# Side-chain swaps in an antibody Fv against a TOBE domain

The starting design was an antibody Fv modelled against the strands, loops and a short helix of a TOBE domain protein from Chlorobiaceae. All structures and binding outcomes here were computed, not measured.

Target sequence: MNRLSAVISSIDQYESLFMLELDASGITLEMLLFDLQPFFRTGSSVQVLFKETEVALAKGLAEETSFSNIFPAIITAIKKGRILAEISLQSKAGSMGSIITMKAAMRLGLQIHDEVTVLVKASQLSLEALP

Starting design: VH: QVQLVQSGAEVKKPGSSVKVSCKASGYTFDTLSFEWVRQAPGQGLEWMGIIRIVLRTTDYNQRFKGRVTITADESTSTAYMELSSLRSEDTAVYYCARGGFGGWREPALWGQGTLVTVSS VL: DIVMTQTPLSLSVTPGQPASISCRSSQSVQVNPRHNRLHWYLQKPGQSPQLLIYEASNRASGVPDRFSGSGSGTDFTLKISRVEAEDVGVYYCMQSMEYPKTFGQGTKLEIK

A model of the two together, with the target as the first chain:
């Protein structure tokens, strides 16, 4: 489970649907929720949670996609399995992991210290209050 | 639009040091690293090193071991290259480039270059 | 260090004619069958280097299609199908497989 510290910068609601923007060390994150606890407000400090298996990687800017969360990171480690590759990453927002197939890792030609684009859908992020 | 803007030309004496700056300005999509390359007059390109800002790590060409220090100021997206114990053969144009290794806009963004002349 | 060797070191070409530049590395710069950490740069007179080709065969944004790259492992070629006056400058290959990153000696292209 990836965790990034962030501050809620805006909340837009329609019926039970909430679209949040958050600031994670200068990176703007977008999050889509179907329920938002009332104590989460603009200005709240939170943890943003997302699974390593939901983190897609691309080479280049990758600006023409439907992913709402797009930001650069540097590869710090690669653990190669037969079927899966575990990619460790560092962004300005913090460290995170990505689990992709070995076929995808080879197709991208990933190496330690490569810069990649991180892609995560708004619906794949969730909140946790800071302790 | 991203630009890399370097500090101006310098004339230095042998044995002194020079510090060249490189600022990323405009839309950067969060510059993560800077590289430095030099070119002596009439010569080819020589890679000097890299700083990865978000990791606070560096790698240097060992040909410059002990003489090159690369630092950065994350808050201003500015990198610095300091070369010490200057010799006449260090006369060159010094370039910064936005870093990358194999994927993210491989160093396609270069500064304008900084001429450093070492004259005895 | 990986040594990059370019041939020829100088070319003089009539406009409209093809040109070809070879780059050989002292050891493999191939990550896998699809990826070679070999890149081509052009330095026009009085300018900073500019990326032409990345990973052996991919044209950088804005590079005309008369430029093409090929090769794998240790042997690479840059081709210009029809040389134009604006192509004048020094061409460098560069490997990013290992640190230090290293360049070839350069190939100066001139117009006859």
């Amino acid at each position: 489970m990836n965790r990034l510290s962030a501050v809620i910068s805006s909340i837009d609601q329609y019926e039970s649907l909430f679209m949040l923007e958050l600031d994670a060390s200068g990176i703007t994150l977008e999050m889509l929720l179907f329920d938002l606890q009332p104590f989460f407000r603009t200005g709240s400090s939170v943890q943003v949670l997302f699974k390593e298996t939901e983190v897609a990687l691309a080479k280049g800017l990758a600006e023409e996609t439907s992913f709402s969360n797009i930001f650069p990171a540097i590869i710090t480690a690669i653990k190669k399995g037969r079927i899966l590759a575990e990619i460790s990453l560092q962004s300005k927002a913090g460290s995170m992991g990505s689990i992709i197939t070995m076929k995808a890792a080879m197709r991208l030609g990933l190496q330690i210290h490569d810069e990649v684009t991180v892609l995560v859908k708004a619906s794949q992020l969730s909140l946790e209050a800071l302790p | 639009q991203v630009q890399l803007v370097q500090s101006g030309a310098e004339v230095k004496k042998p044995g002194s040091s020079v510090k060249v700056s490189c600022k990323a300005s405009g839309y950067t999509f969060d510059t993560l690293s800077f590289e430095w390359v030099r070119q002596a007059p009439g010569q080819g390109l020589e890679w000097m090193g890299i700083i990865r800002i978000v990791l606070r790590t560096t790698d240097y060409n060992q040909r410059f071991k002990g003489r090159v220090t690369i630092t950065a100021d994350e808050s201003t997206s500015t990198a610095y290259m300091e070369l010490s114990s200057l010799r006449s053969e260090d006369t060159a144009v010094y370039y910064c480039a936005r870093g990358g290794f194999g994927g993210w806009r491989e160093p396609a963004l270069w500064g304008q270059g900084t001429l450093v002349t070492v004259s005895s | 260090d990986i040594v990059m060797t370019q041939t020829p070191l100088s070319l003089s070409v009539t406009p409209g004619q093809p040109a070809s530049i070879s780059c050989r590395s002292s050891q493999s710069v191939q990550v896998n069958p699809r990826h070679n950490r070999l890149h081509w740069y052009l330095q026009k007179p009085g300018q900073s280097p500019q990326l032409l080709i990345y990973e052996a065969s991919n044209r950088a944004s804005g590079v005309p299609d008369r430029f093409s790259g090929s090769g794998s492992g240790t042997d690479f070629t840059l081709k210009i199908s029809r040389v134009e006056a604006e192509d004048v400058g020094v061409y460098y290959c560069m490997q990013s497989m290992e640190y230090p990153k290293t360049f070839g000696q350069g190939t100066k292209l001139e117009i006859k």

Antibody residues are marked HC (heavy chain) or LC (light chain), and numbering runs sequentially along each chain instead of following an antibody scheme.

The heavy chain covered a largely nonpolar strand, target Ile70 to Ile74, with HC Phe29, Leu32, Arg52 and Val54. At the margins, HC Asp30 formed a salt bridge with target Lys92, and HC Ser33 hydrogen-bonded to target Glu115. The light chain met more polar ground, with CDR-L1 lying along the target's helix end and the stretch leading to Asp114.

## 1. HC W104Y

The first swap, HC W104Y in CDR-H3, underperformed the start in silico and was dropped. The tryptophan had rested against target Leu61 and Pro72, its backbone hydrogen-bonded to that of Glu115. Tyrosine found no lasting contact, the pose shifted, and HC Leu32 came away from target Pro72, Ala73 and Ile74. In this setting, the larger ring probably helped seat the heavy chain.

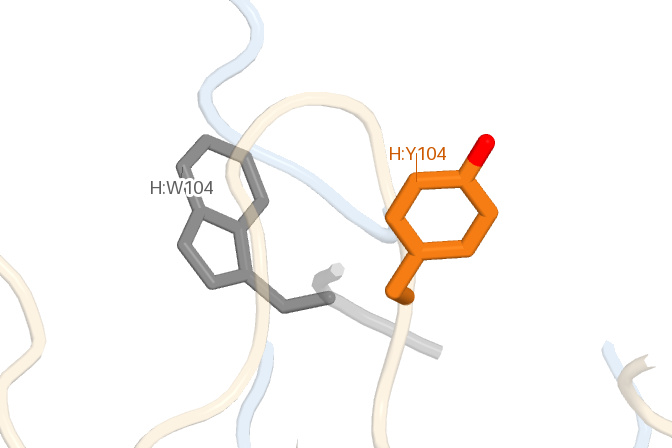
HC W104Y, with the old binder laid onto the new pose, the old side chain gray and the new one orange; target residues, blue in close-ups, are too distant to appear here. The close-ups each come from a single predicted structure, whose polar contacts are dashed; the text counts only contacts that most of the models share.

## 2. LC M97L

Swapping in leucine, LC M97L in CDR-L3, left predicted binding about level, and the start remained the current lead. Both nonpolar side chains only grazed target Gln111, so there was apparently little to gain or lose.

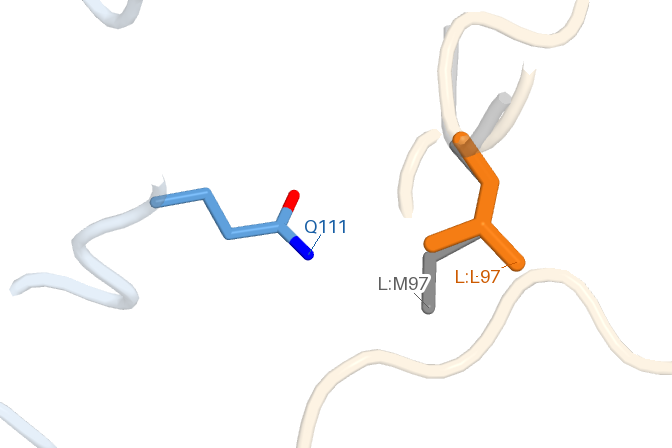
LC M97L beside target Gln111.

## 3. LC R37N

LC R37N in CDR-L1 performed much like the current lead in silico and was not retained. Arginine had formed a salt bridge with target Asp114 and hydrogen bonds to Gln111 and the Gly109 backbone, but it also sat near the positive charge of target Lys59. Asparagine kept only the bond to Gln111. Relief from repulsion may have offset the lost attractions.

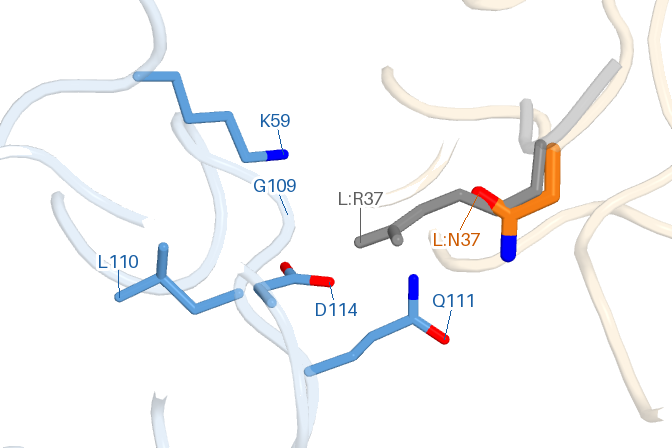
LC R37N with target Lys59, Gly109, Gln111 and Asp114.

## 4. HC V54I/F101H and LC N32S

The variant carrying HC V54I/F101H and LC N32S was expected to be a weaker binder and was set aside. HC Ile54 still met target Ile74 and Gln90 but exchanged Lys92 for Ser91. HC His101 leaned on target Leu61, whereas phenylalanine had only brushed Asp114 and Glu115. LC Ser32 preserved the hydrogen bond to the target Met106 backbone. These modest changes neither explained the decline nor singled out a swap.

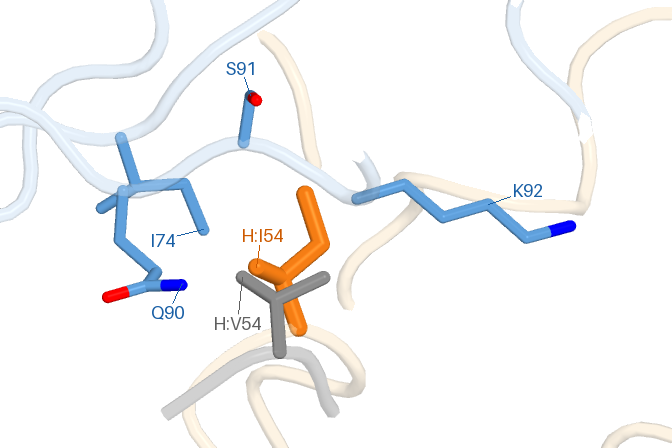
HC V54I with target Ile74, Gln90, Ser91 and Lys92.

## 5. LC M97Q

With LC M97Q, expected binding was essentially unchanged, and the current lead stood. Glutamine, like methionine, lay at the very edge of contact with target Gln111. The position seemed indifferent to polarity in this pose.

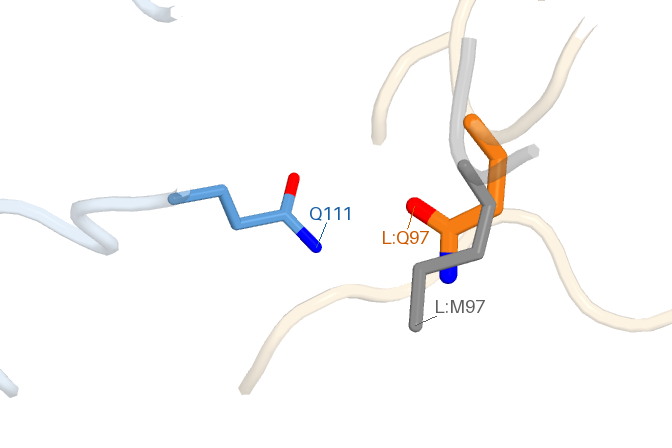
LC M97Q beside target Gln111.

## 6. HC T31R/S33A/V54L

The triple swap HC T31R/S33A/V54L underperformed by a wide margin in silico and was discarded. The complex could not be modelled reliably, leaving the new contacts unknown. Alanine lacked the hydroxyl with which HC Ser33 had presumably bonded to target Glu115. Arginine at HC 31 may have brought like charge near target Lys92, and leucine at HC 54 may have fitted poorly against target Ile74. The round could not separate these possibilities.

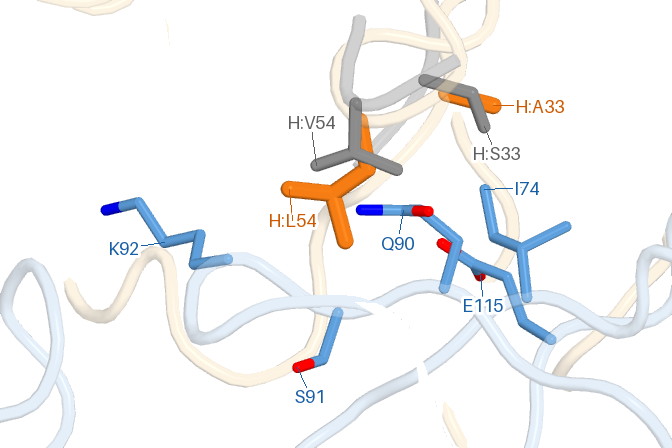
HC S33A/V54L with target Ile74, Gln90, Ser91, Lys92 and Glu115.

## 7. LC H35V

LC H35V in CDR-L1 was expected to bind about as well as the current lead and was not carried forward. Histidine had lain across target Arg107, Leu108 and Gly109 and hydrogen-bonded to the Arg107 backbone. Valine touched only Gly109, suggesting that the other contacts at the helix end added little net benefit.

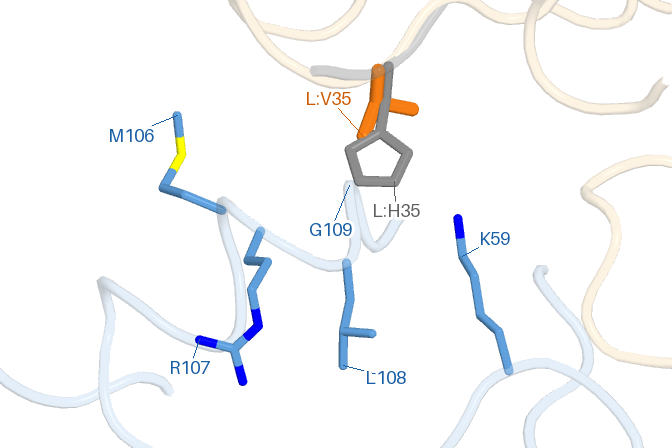
LC H35V with target Lys59 and Met106 through Gly109.

## 8. HC D30W

HC D30W in CDR-H1 outperformed the start in silico and became the current lead. Aspartate had touched target Pro72 and paired with Lys92. Tryptophan gave up that salt bridge and spread over target Leu61, Ile70, Phe71, Pro72 and Thr117, while HC Thr28 gained a backbone hydrogen bond to target Lys92. Covering this largely hydrophobic patch plausibly outweighed the ion pair here, since surface charges are already well satisfied by water.

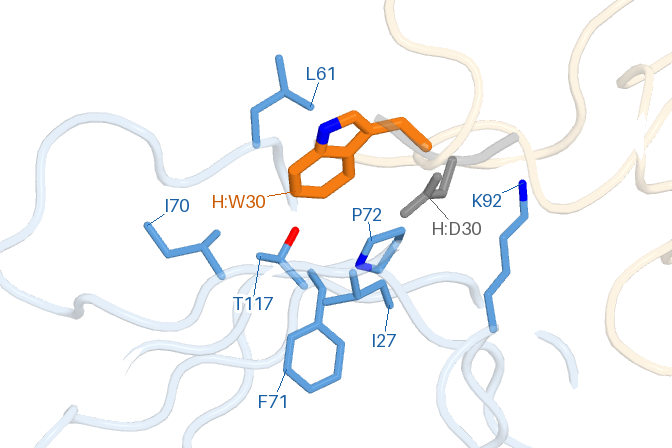
HC D30W with target Leu61, Ile70, Phe71, Pro72, Lys92 and Thr117.

## 9. HC R52W

Adding HC R52W in CDR-H2 gave a design expected to be a stronger binder, which took over as the current lead. Both side chains lay against target Ile74 and His113. A rigid, uncharged indole may have covered them at less cost than a flexible, charged arginine. Meanwhile, HC Trp30 lost touch with target Leu61, Ile70 and Thr117, so the improvement came despite a smaller footprint there.

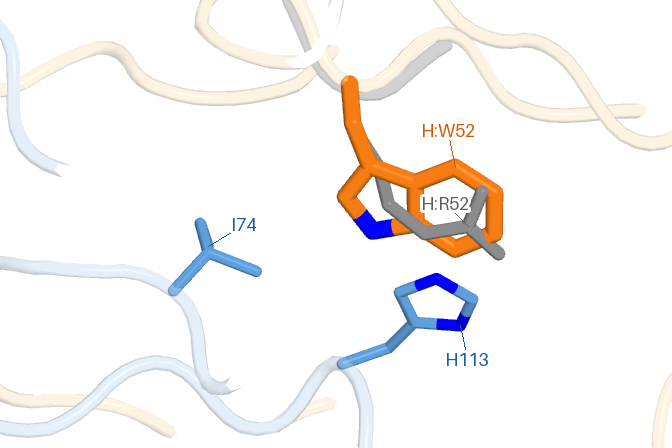
HC R52W with target Ile74 and His113.

## 10. HC W104Y and LC M97L/Y99E

Together, HC W104Y and LC M97L/Y99E outperformed the current lead in silico, and all three were carried forward. HC Trp104 had by then moved against target Lys59 and Gly60, and tyrosine kept the Lys59 contact. LC Leu97 made a backbone hydrogen bond to target Gln111. LC Glu99 had no stable partner, where tyrosine had skimmed target His113.

Nearby, the backbones of HC Phe101 and Gly103 gained hydrogen bonds to target Gly60 and Lys59, respectively. HC Arg105 lost its salt bridge with target Asp114 and settled against Gln111.

Alone, HC W104Y had been unfavorable and LC M97L neutral. Tyrosine may have become acceptable because HC 104 no longer rested on target Pro72, but no single swap could be credited with the gain.

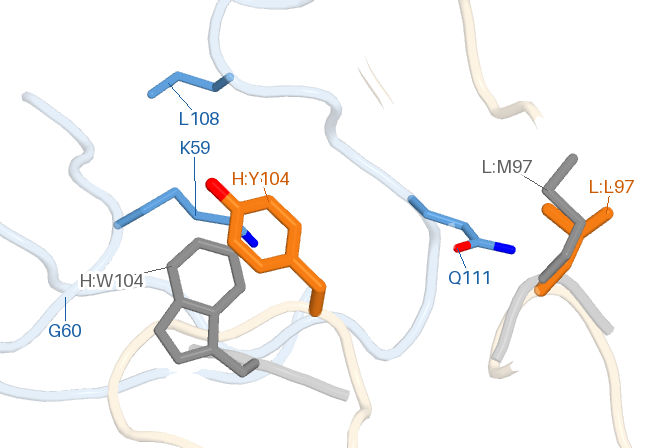
HC W104Y and LC M97L with target Lys59, Gly60, Leu108 and Gln111.

## 11. HC W30I/G102E and LC H35Q

Combining HC W30I/G102E with LC H35Q produced what was expected to be a much weaker binder, and the current lead stayed. The pose shifted. HC Ile30 kept target Pro72 and reached Ile27 and Lys92, but lost Phe71. LC Gln35 made only a hydrogen bond to the target Leu108 backbone in place of histidine's broader hold.

HC Gly102 had bonded through its backbone to target Gly60 and Glu115, whereas glutamate merely grazed Leu61. The bond from HC Phe101 to target Gly60 also vanished. Adding a side chain may have disrupted a close approach that depended on glycine, although that swap was not tested alone.

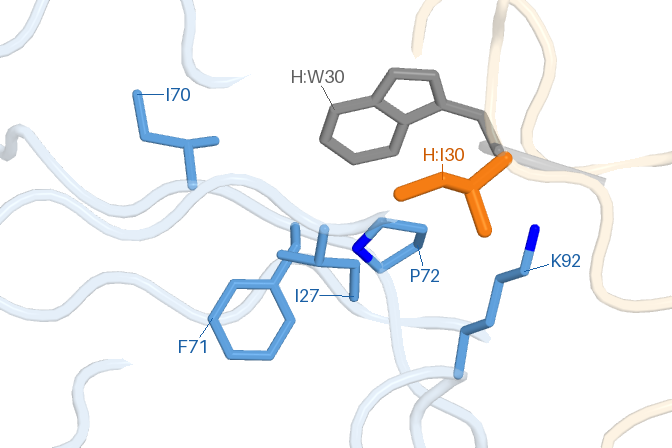
HC W30I with target Ile27, Ile70, Phe71, Pro72 and Lys92.

## 12. HC W30D

The reversion HC W30D came out about even in silico, and the current lead kept its tryptophan. Aspartate surrendered the packing against target Phe71 and Pro72 but restored the Lys92 salt bridge. Tryptophan had covered less of the target since round 9, which may explain why its advantage in round 8 had faded.

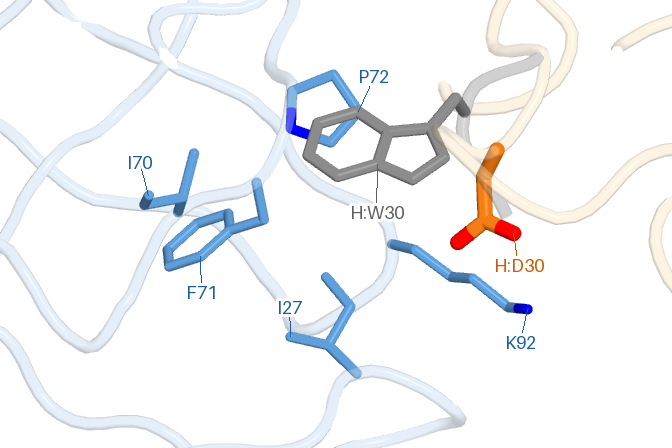
HC W30D with target Ile27, Ile70, Phe71, Pro72 and Lys92.

## 13. HC V54D

HC V54D underperformed in silico and was not kept. Valine had nestled against target Ile74, Gln90, Ser91 and Lys92. Aspartate gained a hydrogen bond to the Lys92 backbone but lost Ile74 and Gln90, and HC Phe101 lost its bond to target Gly60. No salt bridge formed with the nearby lysine. The likely costs were lost nonpolar packing and partial burial of a carboxylate.

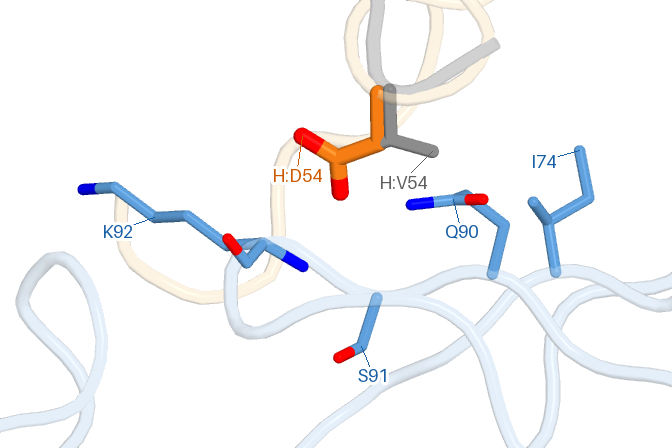
HC V54D with target Ile74, Gln90, Ser91 and Lys92.

## 14. HC Y104R and LC N32H/R37D

With HC Y104R and LC N32H/R37D, the design was expected to be a far weaker binder, so the current lead was unchanged. HC Arg104 lost tyrosine's contact with target Lys59, possibly through charge repulsion, and the backbone bonds from HC Phe101 and Gly103 disappeared. LC His32 still touched target Met106 but no longer hydrogen-bonded to it. LC Asp37 kept the bond to target Gln111, lost that to Gly109, and replaced the salt-bridge partner of target Asp114 with a like charge. Any of these changes could have contributed.

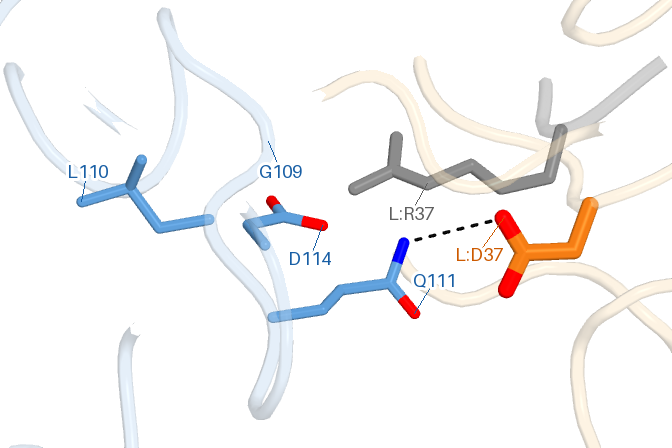
LC R37D with target Gly109, Leu110, Gln111 and Asp114.

## The best design and what the target favored

The best design was that of round 10, carrying HC D30W/R52W/W104Y and LC M97L/Y99E. It far outperformed the start in silico, and its interface was predicted with confidence.

Final design: VH: QVQLVQSGAEVKKPGSSVKVSCKASGYTFWTLSFEWVRQAPGQGLEWMGIIWIVLRTTDYNQRFKGRVTITADESTSTAYMELSSLRSEDTAVYYCARGGFGGYREPALWGQGTLVTVSS VL: DIVMTQTPLSLSVTPGQPASISCRSSQSVQVNPRHNRLHWYLQKPGQSPQLLIYEASNRASGVPDRFSGSGSGTDFTLKISRVEAEDVGVYYCMQSLEEPKTFGQGTKLEIK

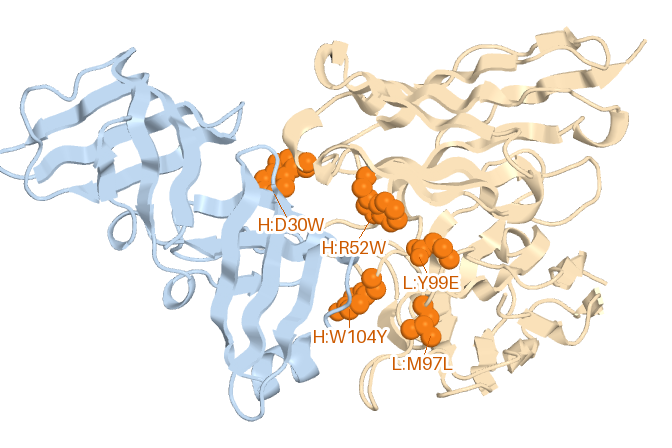
The whole final complex, with the target pale blue, the binder pale orange and side chains that differ from the start as orange spheres.

The predictions favored nonpolar cover over the target strand from Phe71 to Thr76: tryptophan at HC 52 and compact valine at HC 54, alongside HC Leu32 and Leu55, which were never varied. HC 30 ultimately accepted either tryptophan against target Phe71 and Pro72 or aspartate paired with Lys92.

They also favored a CDR-H3 whose backbone, from HC Phe101 through Gly103, bonded to target Lys59 and Gly60, with an aromatic residue at HC 104 whose preferred size appeared to depend on its surroundings. The light chain supplied polar contacts from target Met106 to Asp114 and was more forgiving, tolerating single swaps at LC 35, 37 and 97 in the starting design.

The clearest thing to avoid was aspartate at HC 54. On the less certain evidence of combined swaps, the predictions also disfavored larger side chains at HC 54, replacing HC Gly102, and placing positive charge near target Lys59 or negative charge near target Asp114.